# Designing a nanobody against a Brevundimonas HPt domain

The surface covered here is a mostly helical face of an HPt domain-containing protein from an unclassified Brevundimonas, mixing hydrophobic, charged and very small residues. The binder is a 125-residue nanobody, numbered straight along its chain rather than by an antibody scheme. All structures and binding effects below are computed, and none has been checked by experiment.

Target: MTDPLEALRARFIERCRTDLAVLKAAPDEAELALTIHRLAGSAGSFGFPTISAIAADIDMSLRSGDARSREQLDNLIRVLEDAFTG

Starting nanobody: EVQLQASGGGFVQPGGSLRLSCAASGYTAGISIVGWFRQAPGKEREFVSAIFSFPEEPTYYADSVKGRFTISRDNSKNTVYLQMNSLRAEDTATYYCAPATIDNIRNYGSNSDYWGQGTQVTVSS

Predicted structure:
Amino acid sequence: MTDPLEALRARFIERCRTDLAVLKAAPDEAELALTIHRLAGSAGSFGFPTISAIAADIDMSLRSGDARSREQLDNLIRVLEDAFTG
Amino acid sequence: EVQLQASGGGFVQPGGSLRLSCAASGYTAGISIVGWFRQAPGKEREFVSAIFSFPEEPTYYADSVKGRFTISRDNSKNTVYLQMNSLRAEDTATYYCAPATIDNIRNYGSNSDYWGQGTQVTVSS
Repeated sequence: MTDPLEALRARFIERCRTDLAVLKAAPDEAELALTIHRLAGSAGSFGFPTISAIAADIDMSLRSGDARSREQLDNLIRVLEDAFTG
Repeated sequence: EVQLQASGGGFVQPGGSLRLSCAASGYTAGISIVGWFRQAPGKEREFVSAIFSFPEEPTYYADSVKGRFTISRDNSKNTVYLQMNSLRAEDTATYYCAPATIDNIRNYGSNSDYWGQGTQVTVSS
């Protein structure tokens, strides 16, 4: 039967595919911030430290009001695509 | 830079109950899994229970504590609790809370990046 911990990892991966779709759809400021914050907080725990690190940098930029996060966001989208849509 | 601080230990008779607290301070967004671990003298640290904050995720327990221990979270206080019921002598240990990854739960907590102060639980008749 399904390993409960692997089932949880699979649910996290499905959430990442949803988050990727949200990020690509030009979300509003609140939805962007929430999506980034959750990725930053959860990805490392599920074995994706690179995603967690990139998201954490964006999270900090968004919380400080720094507008330089667009290039970081494009990078995150690319990394998510590479990891979860292939 | 997150700090997790375990507290609430003490002396208890077999069959008794204790509730441990794990208070978080600092930036906690990077913690989606909080685990309880324990170590008895002369033994390796072992996994006890974990709670996931990523959404609506189930709790997880080592077989030795299923049905007796309940993990819960109060997000308003940034605190995770471990309710321990029907305590036995073999539950005597120092209990620690730490950030967990899904892989270190499977490996009984050997890869935790942070071990703060533990809290002693002593179950003795």

Each step is compared with the parent, meaning the best design so far.

## CDR3 and the edge of CDR2

Step 1 is p.Arg106Asn in CDR3. The starting nanobody has no reliable placement on the target, so Arg106 has no assignable partners. Upon this substitution, the complex is predicted to form less readily. The variant cannot be placed reliably either, leaving no contacts to explain the result, and Arg106 stays.

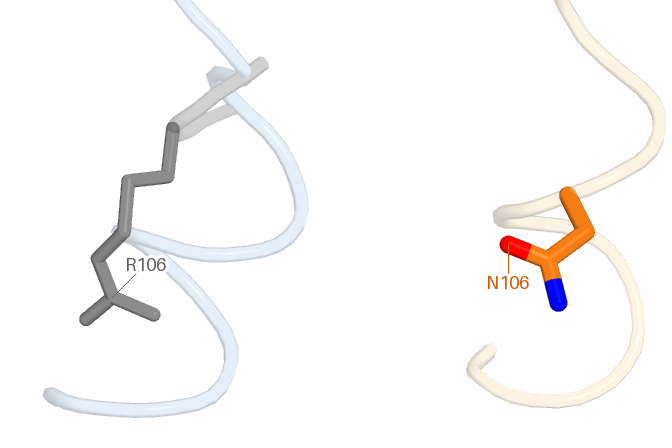
In this view of p.Arg106Asn, the old binder is laid onto the new pose, with the old side chain gray, the new one orange and no target residue (blue in other close-ups) near enough to draw. In every panel, a dashed line is a polar contact in that particular model; only those that persist from model to model count as bonds in the text.

Step 2 is p.Pro58Tyr in CDR2, where the proline likewise has no known partners. Should the binder carry it, its predicted affinity will rise. A credible pose emerges, with Tyr58 against the target's Leu8. The ring probably covers hydrophobic surface that proline cannot reach. This becomes the parent.

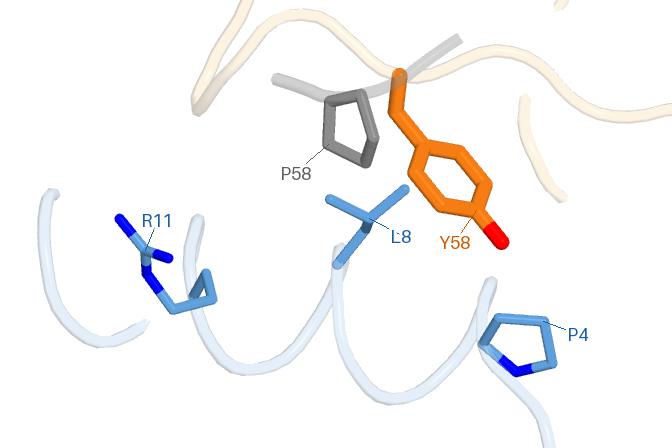
The p.Pro58Tyr site with target Pro4, Leu8 and Arg11.

## CDR1 and its neighboring loops

Step 3 is p.Gly30Arg/p.Ser32Lys. Binder Gly30 only grazes target Gly41, and Ser32 rests on target Ser42. The way I see it, the pair is a non-event for predicted binding. Arg30 lies against target Ala40 and Gly41, and Lys32 against Gly41, Ser42 and Ser45, while binder Glu56 leaves target Leu8. The long side chains fit but form no salt bridges, which may be why they add nothing. The parent stays.

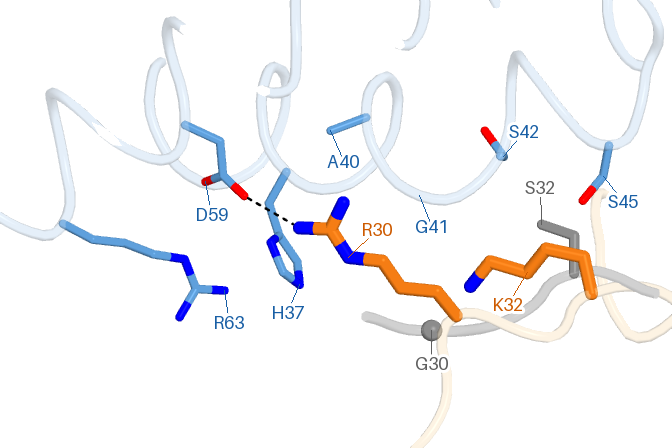
The p.Gly30Arg/p.Ser32Lys sites with target His37, Ala40, Gly41, Ser42, Ser45, Asp59 and Arg63.

Step 4 is p.Ile33Leu/p.Arg106Tyr. Binder Ile33 sits against target Ser45, while Arg106 forms salt bridges with target Asp3 and Glu6 and leans on Leu5. There is reason to expect that this pair weakens binding. Leu33 makes a backbone hydrogen bond to Ser45, and binder Ala29 and Ser32 bond to the backbone of target Gly41. However, Tyr106 finds no lasting partner, binder Glu56 leaves target Leu8, and binder Asp103 ends up near the like-charged target Glu6. Lost charge pairing is a plausible cause, though Leu33 may contribute. Neither is kept.

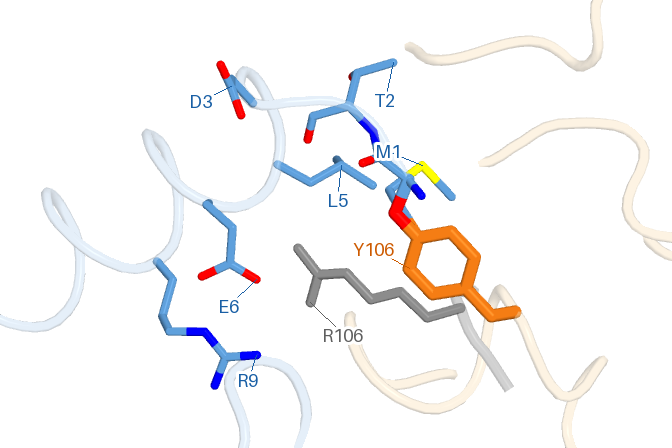
The p.Arg106Tyr site with target Asp3, Leu5, Glu6 and Arg9 among the residues drawn.

## The aromatic residues of CDR2

Step 5 is p.Phe52Tyr/p.Phe54Asn/p.Asp103Glu. Binder Phe52 nestles against target Leu5, Leu8 and Phe46; Phe54 meets Phe12, Arg15, Arg38 and Ser42; and Asp103 forms a salt bridge with Arg9. Upon these substitutions, the modeled complex forms far less readily. No reliable pose remains. Making both phenylalanines more polar probably undermines their packing, but this step cannot divide the blame. All three are dropped.

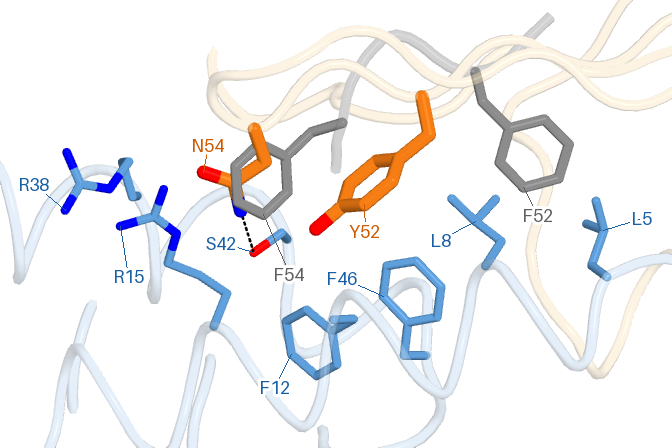
The p.Phe52Tyr and p.Phe54Asn sites with target Leu5, Leu8, Phe12, Arg15, Arg38, Ser42 and Phe46.

Step 6 is p.Tyr58Val, replacing the ring that rests on target Leu8. Should the binder carry valine here, its affinity is expected to fall. Val58 still touches Leu8, but presumably covers less surface, as the original proline would. Tyr58 stays.

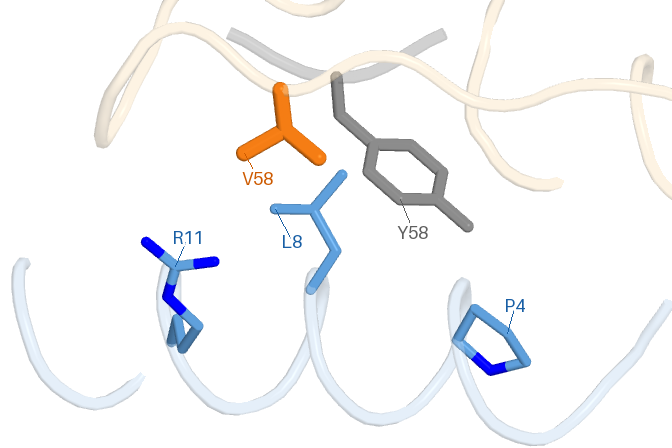
The p.Tyr58Val site with target Pro4, Leu8 and Arg11.

## CDR1 and the far end of CDR3

Step 7 is p.Ser32Ala/p.Asn107Tyr/p.Tyr108Gln. Binder Ser32 contacts target Ser42, while Asn107 and Tyr108 have no consistent target partners. The way I see it, this set is a predicted gain for binding. Ala32 keeps the Ser42 contact and adds a backbone-to-backbone hydrogen bond with target Gly41. Tyr107 and Gln108 stay off the target, and binder Asp103 loses its salt bridge with target Arg9. Alanine may seat CDR1 more snugly, but indirect effects from CDR3 are also possible. All three enter the parent.

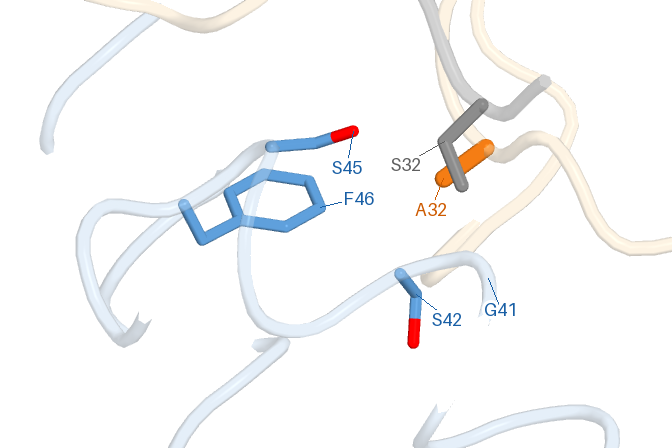
The p.Ser32Ala site with target Gly41, Ser42, Ser45 and Phe46.

Step 8 is p.Ile105Val, at a residue touching target Leu5. There is reason to expect that it makes binding neither stronger nor weaker. Val105 retains that contact. Binder Ile33 gains target Phe46, and Tyr58 gains Pro4 and Leu5, while binder Tyr60 leaves Leu5. The packing seems simply to redistribute, and the parent is unchanged.

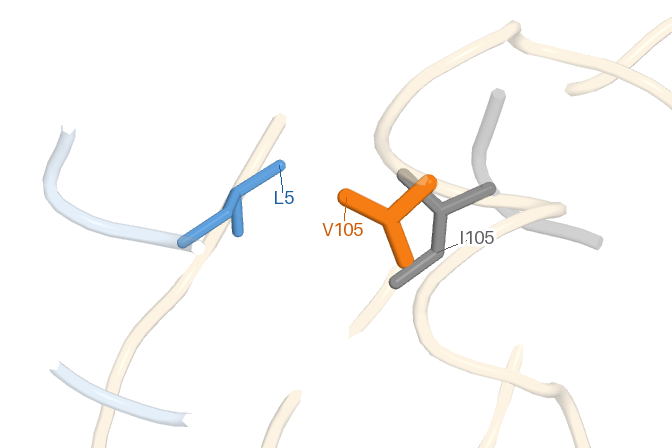
The p.Ile105Val site with target Leu5.

## Charged contacts and the hydrophobic patch

Step 9 is p.Glu56Lys/p.Thr101Pro/p.Arg106Thr. Binder Glu56 touches target Leu8 and forms a salt bridge with Arg11, Thr101 lies against Ser45, and Arg106 pairs with Asp3 and contacts Leu5. Upon these substitutions, the complex is predicted to form far less readily. The binder can no longer be placed with confidence. Lysine would face a like charge, threonine cannot replace arginine's salt bridge, and proline could distort CDR3. Any of these might be responsible, and none is kept.

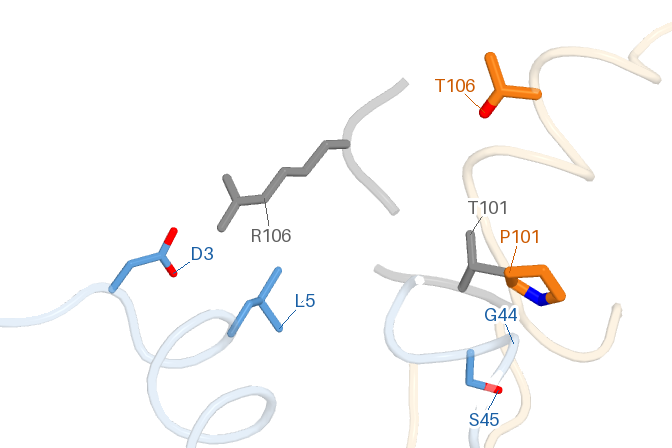
The p.Thr101Pro and p.Arg106Thr sites, with the variant laid onto the parent's pose beside target Asp3, Leu5, Gly44 and Ser45.

Step 10 is p.Pro55Val. Binder Pro55 fits among target Leu8, Arg11, Phe12 and Phe46, and its backbone hydrogen-bonds to Arg15. Should the binder carry valine instead, its predicted affinity will fall sharply. Val55 merely brushes Arg11. Binder Phe54 trades target Arg38 and Ser42 for Phe46, and Glu56 leaves Leu8. Proline probably both fills this spot and holds the loop in shape, so it stays.

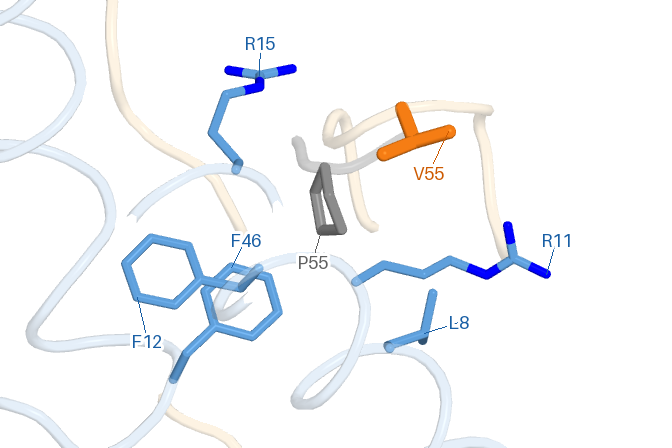
The p.Pro55Val site with target Leu8, Arg11, Phe12, Arg15 and Phe46.

Step 11 is p.Phe52Tyr alone, changing the ring set against target Leu5, Leu8 and Phe46. The way I see it, this is a large loss for modeled binding. Tyr52 keeps Leu8 and Phe46 but loses Leu5. Binder Phe54 pulls away from target Phe12 and Ser42, and Pro55 from Leu8, although Tyr58 gains a hydrogen bond to Arg11. The hydroxyl seems to find no comfortable place in this greasy patch, which could also account for much of step 5. Phe52 stays.

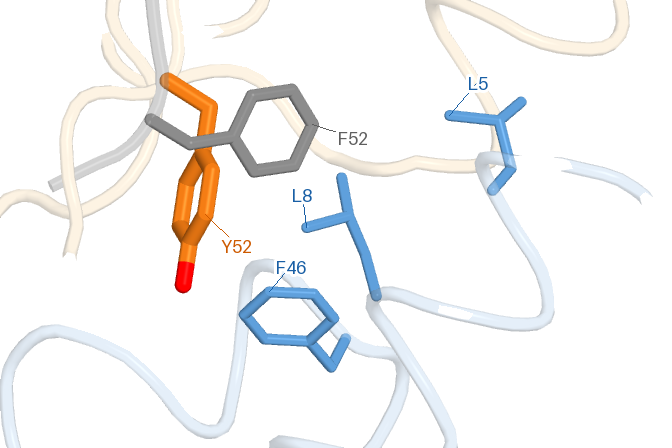
The p.Phe52Tyr site with target Leu5, Leu8 and Phe46.

Step 12 is p.Ser53Leu/p.Ile105Val. Binder Ser53 has no regular target contact, and Ile105 touches target Leu5. There is reason to expect that the pair strengthens binding. Leu53 also stays off the target, and Val105 keeps Leu5. Binder Tyr58 gains target Pro4, while Tyr60 leaves Leu5. Since valine alone made no difference to this same parent, the gain likely needs Leu53, perhaps to steady CDR2, but the contacts do not explain it. Both are carried forward.

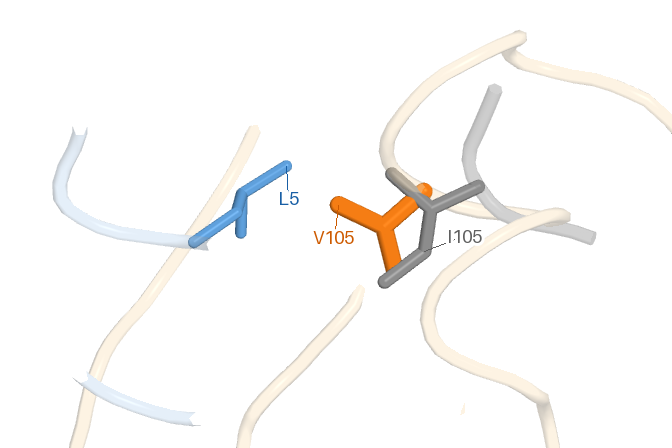
The p.Ile105Val site with target Leu5.

## CDR1 and CDR2 on the target's helices

Step 13 is p.Ile33Lys, at the residue lying against target Ser45. Upon this substitution, the computed complex forms far less readily. No dependable pose survives. A charge is probably hard to accommodate so near target Phe46, or the loop may rely on isoleucine for support. Ile33 stays.

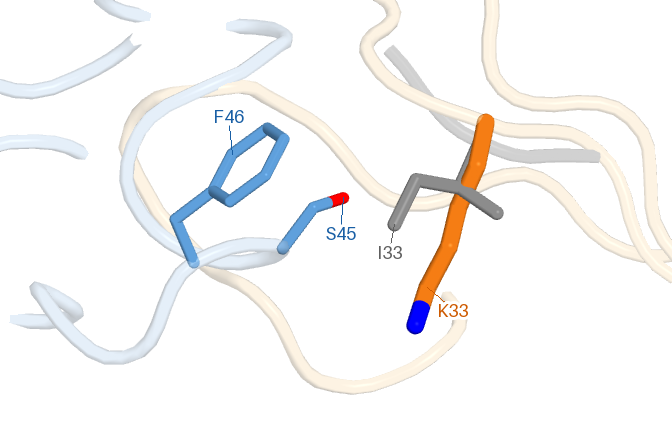
The p.Ile33Lys site, with the variant laid onto the parent's pose beside target Ser45 and Phe46.

Step 14 is p.Glu56Asp. The glutamate contacts target Leu8 and Arg11 and forms a salt bridge with the latter. Should the binder carry aspartate, its predicted affinity will hold steady. Asp56 loses Leu8 but keeps the salt bridge, suggesting that charge matters more than length here. The parent keeps Glu56.

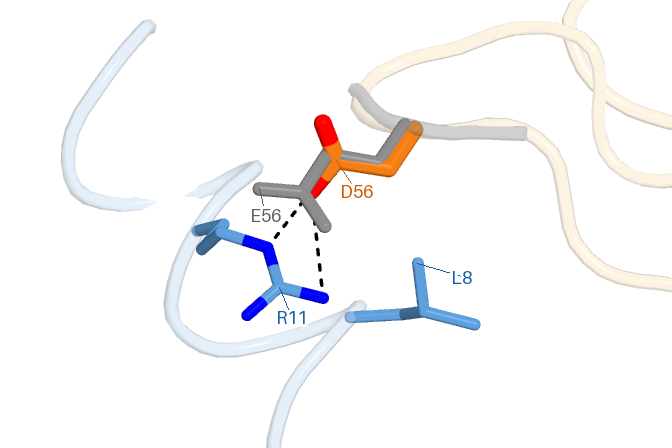
The p.Glu56Asp site with target Leu8 and Arg11.

Step 15 is p.Ala32Gly. Binder Ala32 rests on target Ser42 and bonds to the backbone of Gly41. The way I see it, this is a predicted loss for binding. Gly32 only skims target Gly41, Ser42 and Ser45, and binder Tyr27 loses its hydrogen bond to target His37. Without the methyl group, CDR1 is probably looser and less well seated. Ala32 stays.

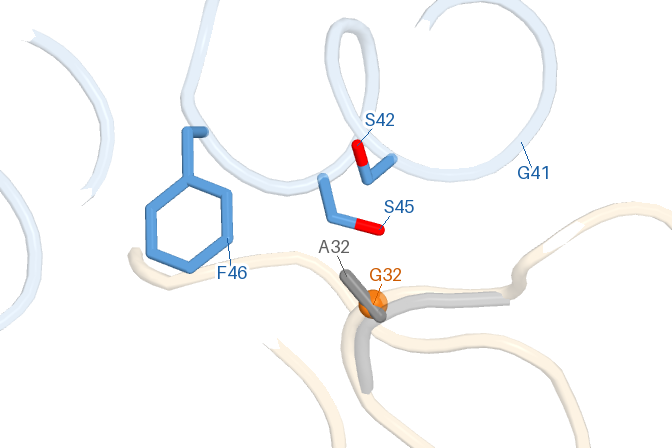
The p.Ala32Gly site with target Gly41, Ser42, Ser45 and Phe46.

Step 16 is p.Phe52Gly, removing the ring that meets target Leu5, Leu8 and Phe46. There is reason to expect that it makes binding far weaker. Gly52 has no lasting contact, and binder Ile102 loses target Leu5, although Tyr60 picks it up. Together with the tyrosine result, this suggests that the site needs a large, wholly nonpolar side chain. Phe52 stays.

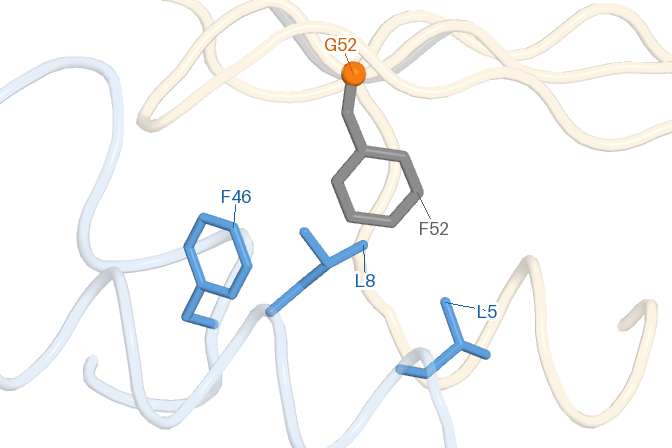
The p.Phe52Gly site with target Leu5, Leu8 and Phe46.

## The whole interface

The best design comes from step 12 and carries p.Ser32Ala/p.Ser53Leu/p.Pro58Tyr/p.Ile105Val/p.Asn107Tyr/p.Tyr108Gln. It is predicted to bind far better than the start, though confidence in its interface is only moderate.

Final nanobody: EVQLQASGGGFVQPGGSLRLSCAASGYTAGIAIVGWFRQAPGKEREFVSAIFLFPEEYTYYADSVKGRFTISRDNSKNTVYLQMNSLRAEDTATYYCAPATIDNVRYQGSNSDYWGQGTQVTVSS

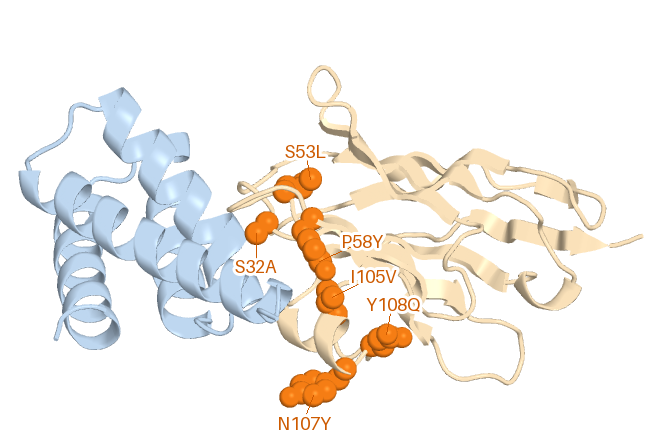
The final complex, with the target pale blue, the binder pale orange and side chains that differ from the start as orange spheres.

The predictions favor a close, nonpolar fit over the target's Leu5, Leu8, Phe12 and Phe46. Binder Phe52 and Pro55 have the strongest support, with Phe54 alongside, an aromatic ring at 58, and Ile102 and either valine or isoleucine at 105 covering Leu5.

Along the target's Gly41, Ser42 and Ser45, they favor alanine at binder position 32 and isoleucine at 33, with backbone hydrogen bonds from Ala32, Ala100 and Ile102. Binder Tyr27 also hydrogen-bonds to target His37 and Asp59, though no step varies it. At the rim, the models favor an acid at binder position 56 facing target Arg11 and arginine at 106 facing Asp3 and Glu6.

They argue against a hydroxyl or a cavity at binder position 52, valine at 55 or 58, lysine at 33 and glycine at 32. Every variant lacking Arg106 also does worse, so that charge is best kept.